How does a protein grip a surface that is greasy in one place and charged right beside it? The site here, on the ribosome-associated translation inhibitor RaiA from the Parcubacteria group, sets an exposed strand next to a helix bearing several acidic side chains. A binder must accommodate backbone, hydrocarbon and carboxylate within a small area.

Target sequence: MKILLKATNFSLTPAISDYIEEKIGGLAKFIPDHDSPAVEARVEVGRTTQHHQKGDVFRAEVNLKIPGQLLRAERETGDLYASIDAVHDEMKRQIISFKEKRISKKVRAARRAEI

The starting binder, a nanobody: EVQLLESGGGLVQAGDSLRLSCAASGRTSDIYAMGWFRQAPGKEREFVAAIGRYVDYTYYADSVKGRFTISRDNAKNTVYLQMNSLKPEDTAIYYCAARGRGRGRNYDNEDDYNYWGQGTQVTVSS

Predicted starting complex, target first:
Amino acid sequence: MKILLKATNFSLTPAISDYIEEKIGGLAKFIPDHDSPAVEARVEVGRTTQHHQKGDVFRAEVNLKIPGQLLRAERETGDLYASIDAVHDEMKRQIISFKEKRISKKVRAARRAEI
Amino acid sequence: EVQLLESGGGLVQAGDSLRLSCAASGRTSDIYAMGWFRQAPGKEREFVAAIGRYVDYTYYADSVKGRFTISRDNAKNTVYLQMNSLKPEDTAIYYCAARGRGRGRNYDNEDDYNYWGQGTQVTVSS
Repeated sequence: MKILLKATNFSLTPAISDYIEEKIGGLAKFIPDHDSPAVEARVEVGRTTQHHQKGDVFRAEVNLKIPGQLLRAERETGDLYASIDAVHDEMKRQIISFKEKRISKKVRAARRAEI
Repeated sequence: EVQLLESGGGLVQAGDSLRLSCAASGRTSDIYAMGWFRQAPGKEREFVAAIGRYVDYTYYADSVKGRFTISRDNAKNTVYLQMNSLKPEDTAIYYCAARGRGRGRNYDNEDDYNYWGQGTQVTVSS
């Protein structure tokens, strides 16, 4: 899996890159053939200054390309690390759901072939 | 657990190039960032370069920017340091280092690296 990381409206720090490496890179264990060059995650993190009547808002977004599918999650919170955590959790849920749908299709196809 | 083995060091003349390799073995699935540090005689160990496993970032010390290139082959669990336009001040023992899970946040802080190689000598003569 390759992660392409972009930051908007703030400087990307080594600490943020390392956290994304751990959290989003940690999703690789749920992705079949995650070392394939077809598996790519586009990660964007940023500060949204246009909503700062009540303080900073931090956005995290992941677009995960896997063979035959594009999965997307985005979250905004008052803390960037919390936004990354929330996107991680949603992306994990979507990966698991995608795998379950593929298994269900195989089971239904096998049952139709029997009788 | 994780073992790092450097190779490619040697004696060269100023202006020459060398390529260092660092092969990781053991529980390599727990490795995220890898990098190079160096220690000249009588000096403290200093950061040279670092590379992420999944994130497409490289970091360099100012003293080596434009001359050194770090790269990684995840299939071989190997990190490379291409050193071009070598200077006598590049003479040092070069250490490969790796960060595992539960690590610090700084690429240039040696205390954030869990695993270390034994080092390979690079000597650049005038």

Every structure and binding effect here is computed, and none is measured in a laboratory. Numbering runs sequentially along each chain, without an antibody scheme. Each round makes replacements in the binder and is compared with the working design, the best so far.

Round 1 makes Y54S in the binder's CDR2 loop. Tyr54 lies against target Met1, Ile3, Glu21, Gly25 and Ala28, and its backbone hydrogen-bonds to Ile3 and Glu21. Is the replacement affinity-enhancing, affinity-reducing or neutral?

Prediction: affinity-reducing. No reliable binding arrangement emerges. Serine has the same backbone groups but is probably too short to reach across strand and helix.

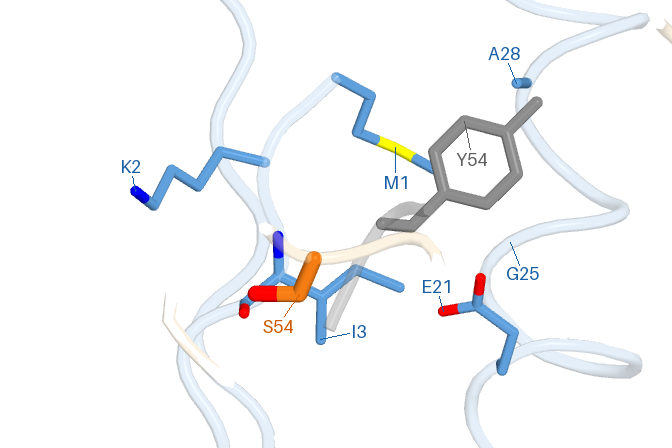
Y54S overlaid on the earlier pose near target Met1, Ile3 and Glu21, with the old side chain gray, the new one orange and target residues blue. Each close-up shows one of several predicted models, with close polar atoms joined by dashes; some don't hold up in repeat predictions, and the text doesn't count them.

Round 2 tries Y32W+G52E+Y57P. Tyr32, in CDR1, rests on target Glu21, which CDR2's Gly52 only grazes, while Tyr57 covers target Leu5 and Leu12. Does the binder do better or worse?

Prediction: worse, with no dependable pose. An acid near Glu21 and a loop-constraining proline are both suspects, but their effects cannot be separated.

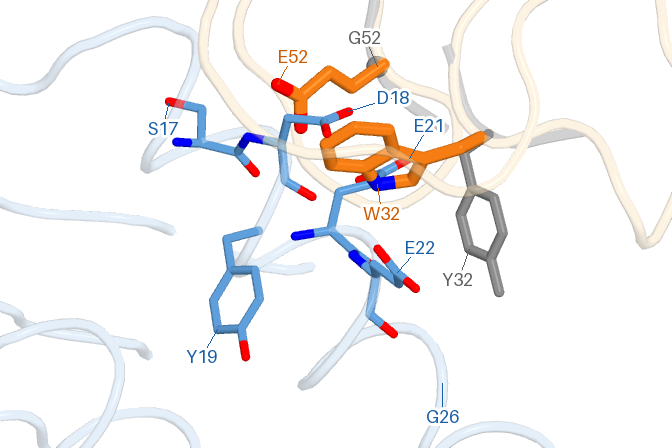
Y32W and G52E overlaid on the earlier pose near target Ser17, Glu21 and Glu22.

Round 3 is Y32A+R99E. Tyr32 contacts target Glu21, and Arg99, in CDR3, forms a salt bridge with target Asp18. Should we expect to keep, gain or lose binding?

Prediction: likely to lose binding. The binder's placement becomes uncertain. Two acids facing each other would repel, though the missing ring may also matter.

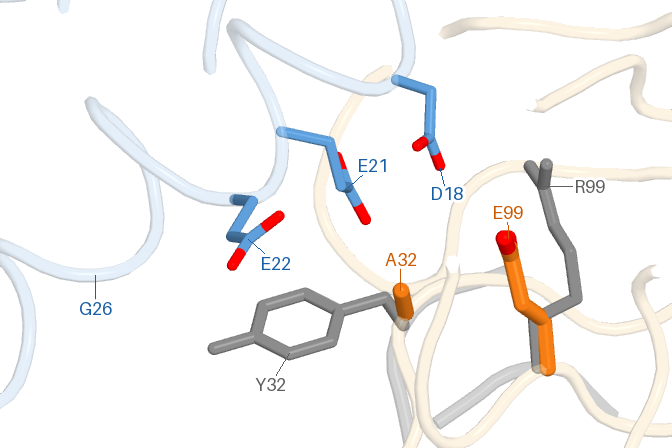
Y32A and R99E overlaid on the earlier pose near target Asp18 and Glu21.

Round 4 combines D56L+R99Q+R103Q. Asp56 pairs backbone to backbone with target Ile3, Arg99 bridges to target Asp18, and Arg103 brushes that same acid. What does this do to affinity?

Prediction: reduces it, leaving no trustworthy complex. Glutamine cannot form a salt bridge, which is one plausible cause among the three replacements.

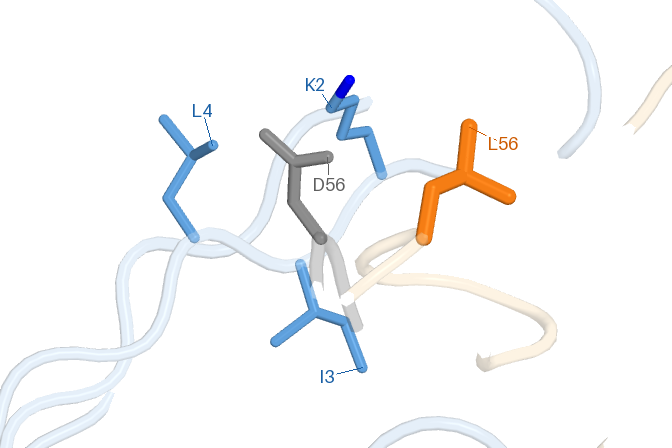
D56L overlaid on the earlier pose beside target Lys2, Ile3 and Leu4.

Round 5 brings R101K+R105S+Y107W to CDR3. Arg101 sits near the like charge of target Lys29, Arg105 leans on target Ala15 and Tyr19, and Tyr107 on target Pro14. How should we classify this variant?

Prediction: affinity-enhancing, and it becomes the working design. Trp107 spreads over target Pro14, Ser17 and Asp18, hydrogen-bonding to the last. Lys101 meets target Glu22, and Ser105 skims the helix. In CDR2, Asp56 gains contact with target Leu4 and a hydrogen bond to the Leu5 backbone, while Tyr57 reaches target Thr13. Tryptophan's broad ring and NH donor suit this patch, but the credit belongs to the trio.

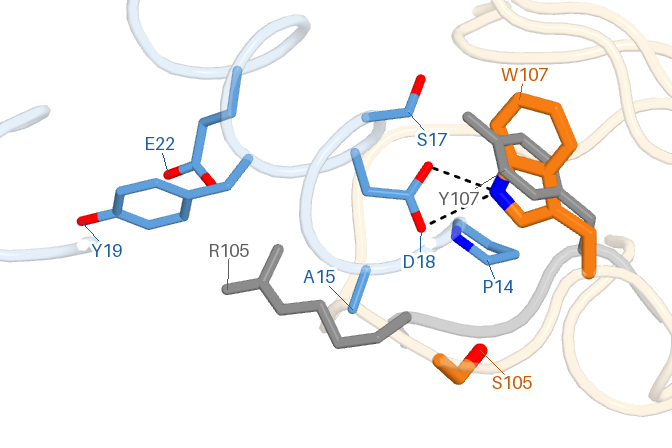
Y107W and R105S beside target Pro14, Ala15, Ser17 and Asp18.

Round 6 tests G52S, adding a side chain where glycine just skirts target Glu21. Is binding better or worse?

Prediction: worse. Ser52 gains a hydrogen bond to target Ser17, but Trp107 loses its hold on target Asp18 and Tyr57 leaves target Thr13. Even a small side chain here seems to disturb the surrounding fit.

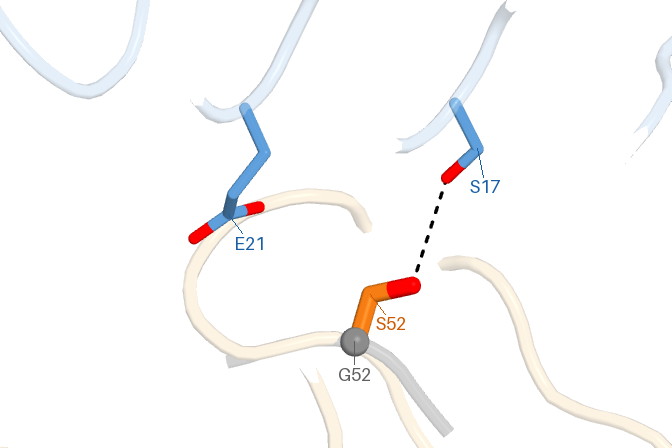
G52S near target Ser17 and Glu21.

Round 7 makes Y32V, where the tyrosine now lies against target Glu21 and Glu22. Is binding kept, gained or lost?

Prediction: likely lost in part. Val32 still touches Glu21 but no longer Glu22, suggesting that tyrosine's reach along the helix is useful.

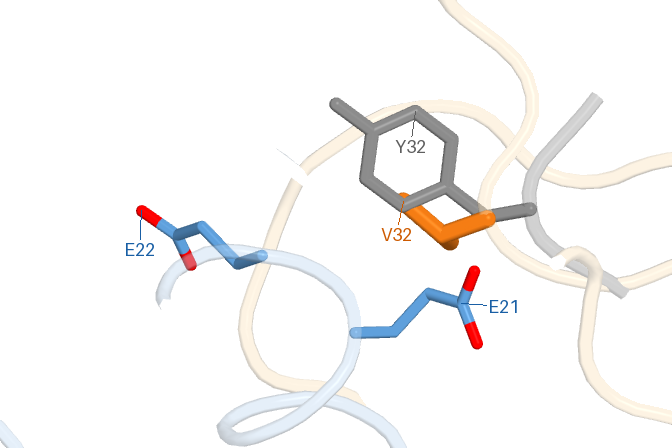
Y32V beside target Glu21 and Glu22.

Round 8 pairs Y57K+R103F. Tyr57 now covers target Leu12, Thr13, Pro14 and Ser17, while Arg103 has no lasting contact. What happens to affinity?

Prediction: it falls sharply, and the pose is unresolved. A charged, flexible lysine is probably a poor substitute for a ring on this uncharged patch, though R103F may contribute.

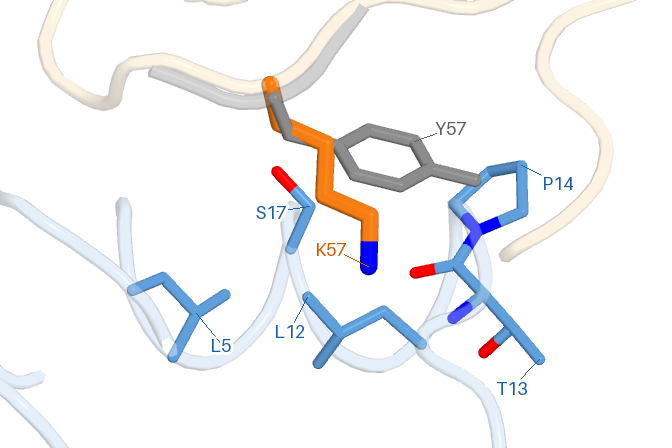
Y57K overlaid on the earlier pose near target Leu12, Thr13, Pro14 and Ser17.

Round 9 tries R99Y alone, at the salt bridge to target Asp18. Is it enhancing, reducing or neutral?

Prediction: strongly affinity-reducing. No convincing complex forms in the model. Like the earlier glutamate and glutamine, tyrosine lacks the positive charge that Asp18 appears to need opposite it.

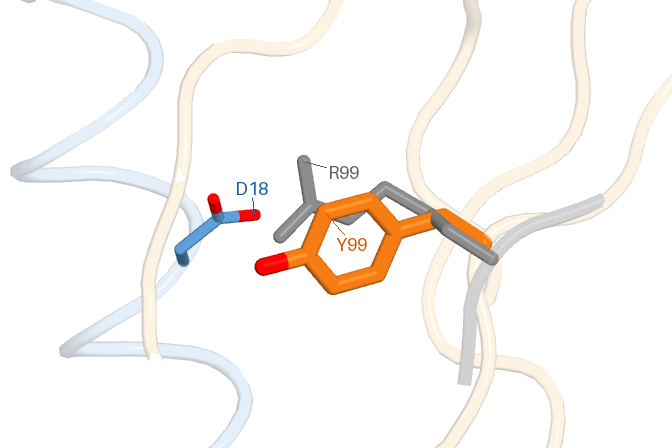
R99Y overlaid on the earlier pose beside target Asp18.

Round 10 is K101Y+S105G. Lys101 rests on target Glu22, and Ser105 lightly touches target Pro14, Ala15 and Asp18. Does this leave binding better or worse?

Prediction: much worse, with no reliable placement. Removing a positive charge near the acidic helix could hurt, as could loosening CDR3 with glycine.

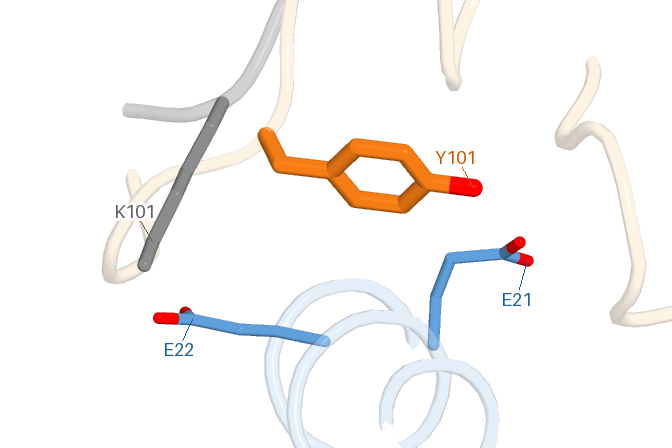
K101Y near target Glu21 and Glu22.

Round 11 makes Y54R. Tyr54 still spans target Met1, Ile3, Glu21, Gly25 and Ala28, with backbone hydrogen bonds to Ile3 and Glu21. Would you expect binding to hold, rise or fall?

Prediction: likely to rise greatly, and this variant is carried forward. Arg54 keeps both backbone bonds, lies against Ile3 and Glu21, and adds a salt bridge to Glu21. It gives up the other contacts, so a long side chain with a complementary charge apparently outweighs broad coverage.

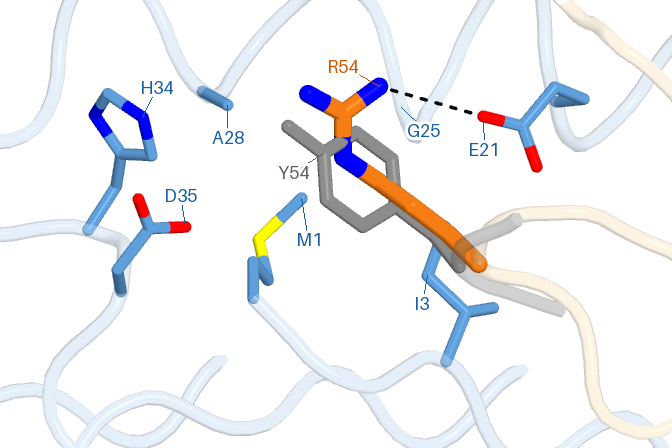
Y54R among target Met1, Ile3, Glu21, Gly25 and Ala28.

Round 12 tests R99K, exchanging the arginine paired with target Asp18 for another base. What does that do to affinity?

Prediction: raises it, so Lys99 stays. The salt bridge persists, and Ser105 gains a hydrogen bond to Asp18. Lysine's smaller tip may leave more room around the acid.

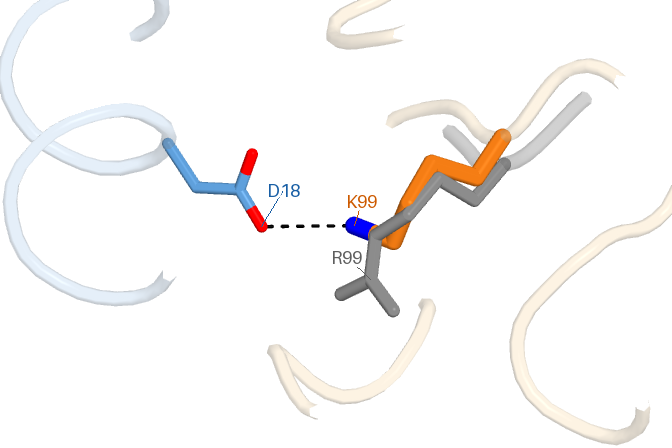
R99K beside target Asp18.

Round 13 joins R53Y+D112N. Arg53, in CDR2, lies against target Glu21, whereas Asp112, in CDR3, has no steady partner on the target. Which class does this variant fall into?

Prediction: affinity-enhancing, and both replacements enter the working design. Tyr53 hydrogen-bonds to Glu21 through its backbone, as Arg53 did at the start. Asn112 stays clear of the target, and Ser105 loses its bond to Asp18. These contacts do not explain the gain.

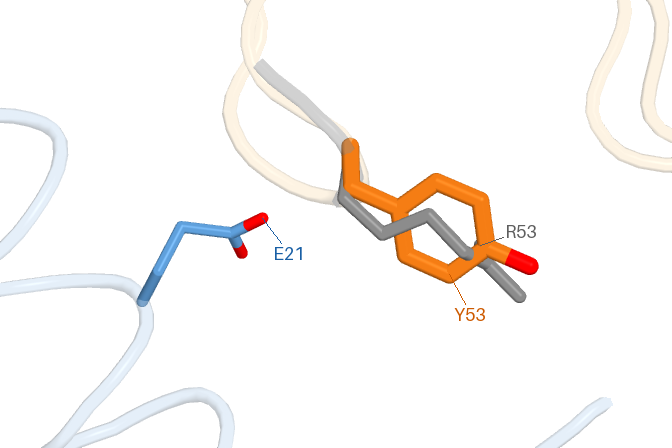
R53Y beside target Glu21.

Round 14 tries R54G+V55I. Arg54 holds target Ile3 and Glu21 through packing and backbone bonds, and Val55 nestles among target Ile3, Leu5, Ile20 and Glu21. Is the result better or worse?

Prediction: far worse, without a credible pose. Glycine removes the long, charged side chain, and isoleucine may overfill the space between strand and helix. Either could be responsible.

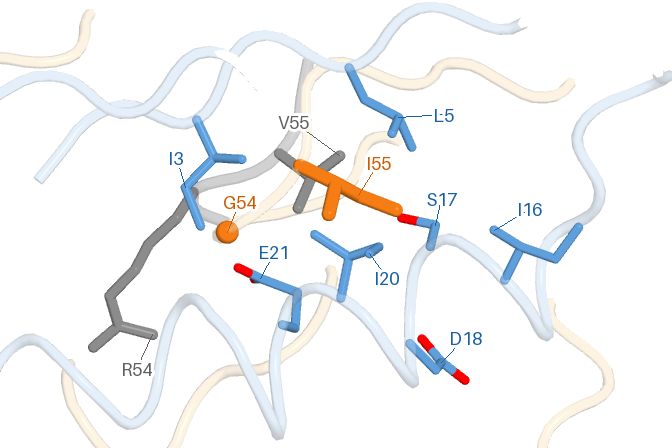
R54G and V55I overlaid on the earlier pose near target Ile3, Leu5, Ile20 and Glu21.

Round 15 combines D56W+Y57W+W107Y. Asp56 runs along target Ile3 to Leu5, Tyr57 covers target Leu12 to Pro14 and Ser17, and Trp107 contacts target Pro14, Ser17 and Asp18. Is binding likely to be kept, gained or lost?

Prediction: likely to suffer a large loss. The binder finds no settled position. Tyrosine at 107 was tolerated at the start, which casts suspicion on the adjacent bulky tryptophans without isolating either.

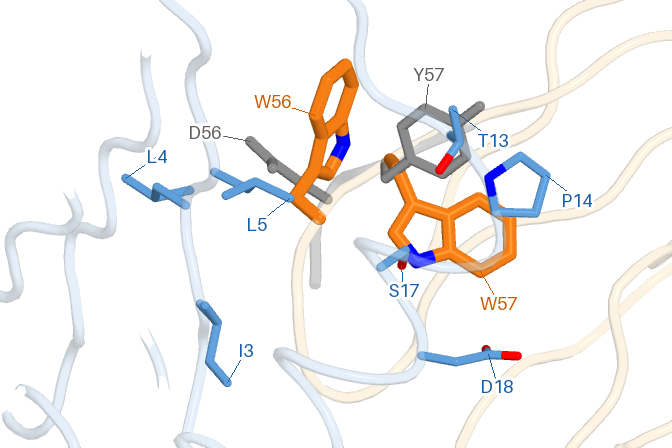
D56W and Y57W overlaid on the earlier pose near target Ile3, Leu4, Leu5 and Pro14.

Round 16 makes R54I alone, replacing the arginine that lies against target Ile3 and Glu21. How does affinity respond?

Prediction: it drops steeply, and the pose becomes uncertain. Hydrophobicity alone seems insufficient. Isoleucine lacks the reach and polar tip of both arginine and tyrosine, and branches close to a backbone that must hydrogen-bond.

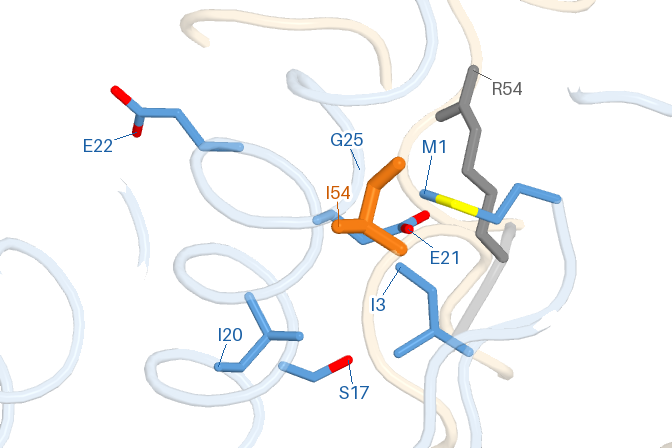
R54I overlaid on the earlier pose near target Ile3 and Glu21.

Round 17 tests W107M. Trp107 lies over target Pro14, Ser17 and Asp18 and hydrogen-bonds to that acid. Is this enhancing, reducing or neutral?

Prediction: strongly affinity-reducing, with no dependable complex. Methionine offers neither a flat ring nor a hydrogen-bond donor, features that tryptophan and the original tyrosine share.

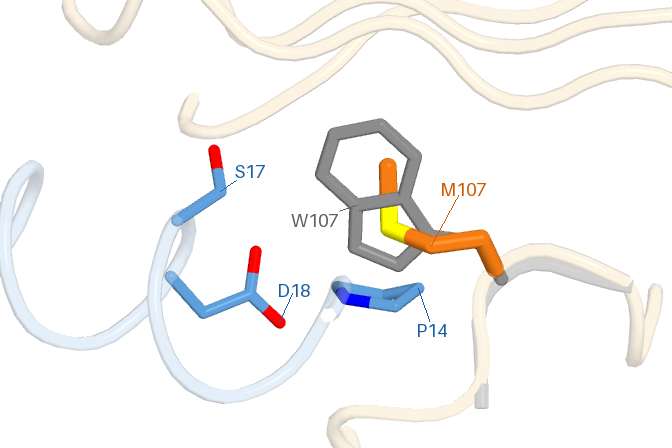
W107M overlaid on the earlier pose beside target Pro14, Ser17 and Asp18.

Round 18 brings Y32F+Y57N+W107L. Tyr32 now touches target Asp18, Glu21 and Glu22, Tyr57 covers target Leu12 to Pro14 and Ser17, and Trp107 sits on target Pro14, Ser17 and Asp18. Does the binder fare better or worse?

Prediction: much worse, and its placement is unclear. Both rings flanking Pro14 disappear, along with the hydroxyl of Tyr32. The result echoes W107M, though no single replacement can be blamed.

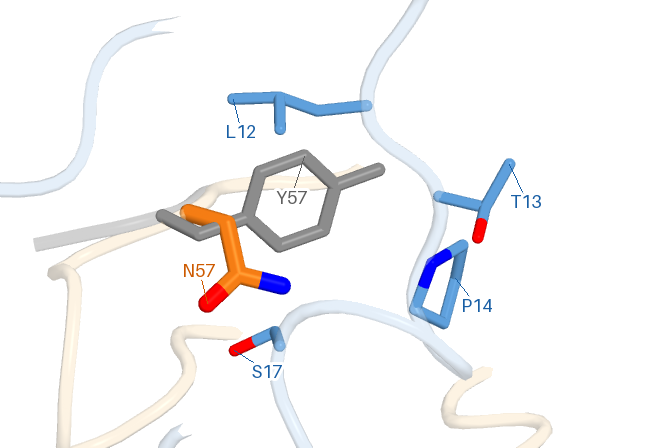
Y57N overlaid on the earlier pose near target Leu12, Thr13, Pro14 and Ser17.

The best design is the one from round 13, carrying R53Y+Y54R+R99K+R101K+R105S+Y107W+D112N. It is predicted to bind far better than the starting nanobody, and its modelled interface is well defined.

Final sequence: EVQLLESGGGLVQAGDSLRLSCAASGRTSDIYAMGWFRQAPGKEREFVAAIGYRVDYTYYADSVKGRFTISRDNAKNTVYLQMNSLKPEDTAIYYCAAKGKGRGSNWDNEDNYNYWGQGTQVTVSS

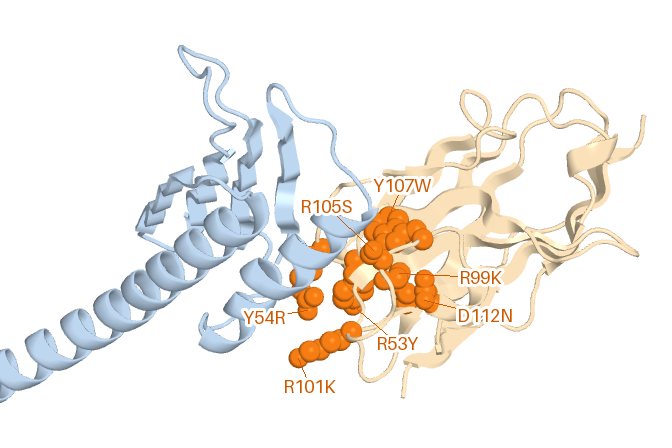
The final complex, with the target pale blue, the binder pale orange and side chains that differ from the start as orange spheres.

So what does this target want? Along its strand, the predictions favor a CDR2 that pairs backbones with target Ile3 through binder positions 54 and 56, with Val55 tucked between strand and helix. Position 54 does best with arginine, although its salt bridge to target Glu21 is absent from the final model, so charge may be only part of the story. Opposite target Asp18, position 99 needs a positive charge, preferably lysine.

The predictions also favor polar-edged aromatic rings: Tyr57 and Trp107 around target Pro14, which binder Tyr59 also touches, and Tyr32 across the helix's acids. They argue against short or purely hydrophobic side chains at 54, a neutral or acidic residue at 99, and giving up the ring at 32 or 107. Every variant that replaces Tyr57 also does worse, though always alongside other changes. Position 52 looks best left as glycine, since the hydrogen bond that serine gains there comes at the expense of contacts elsewhere.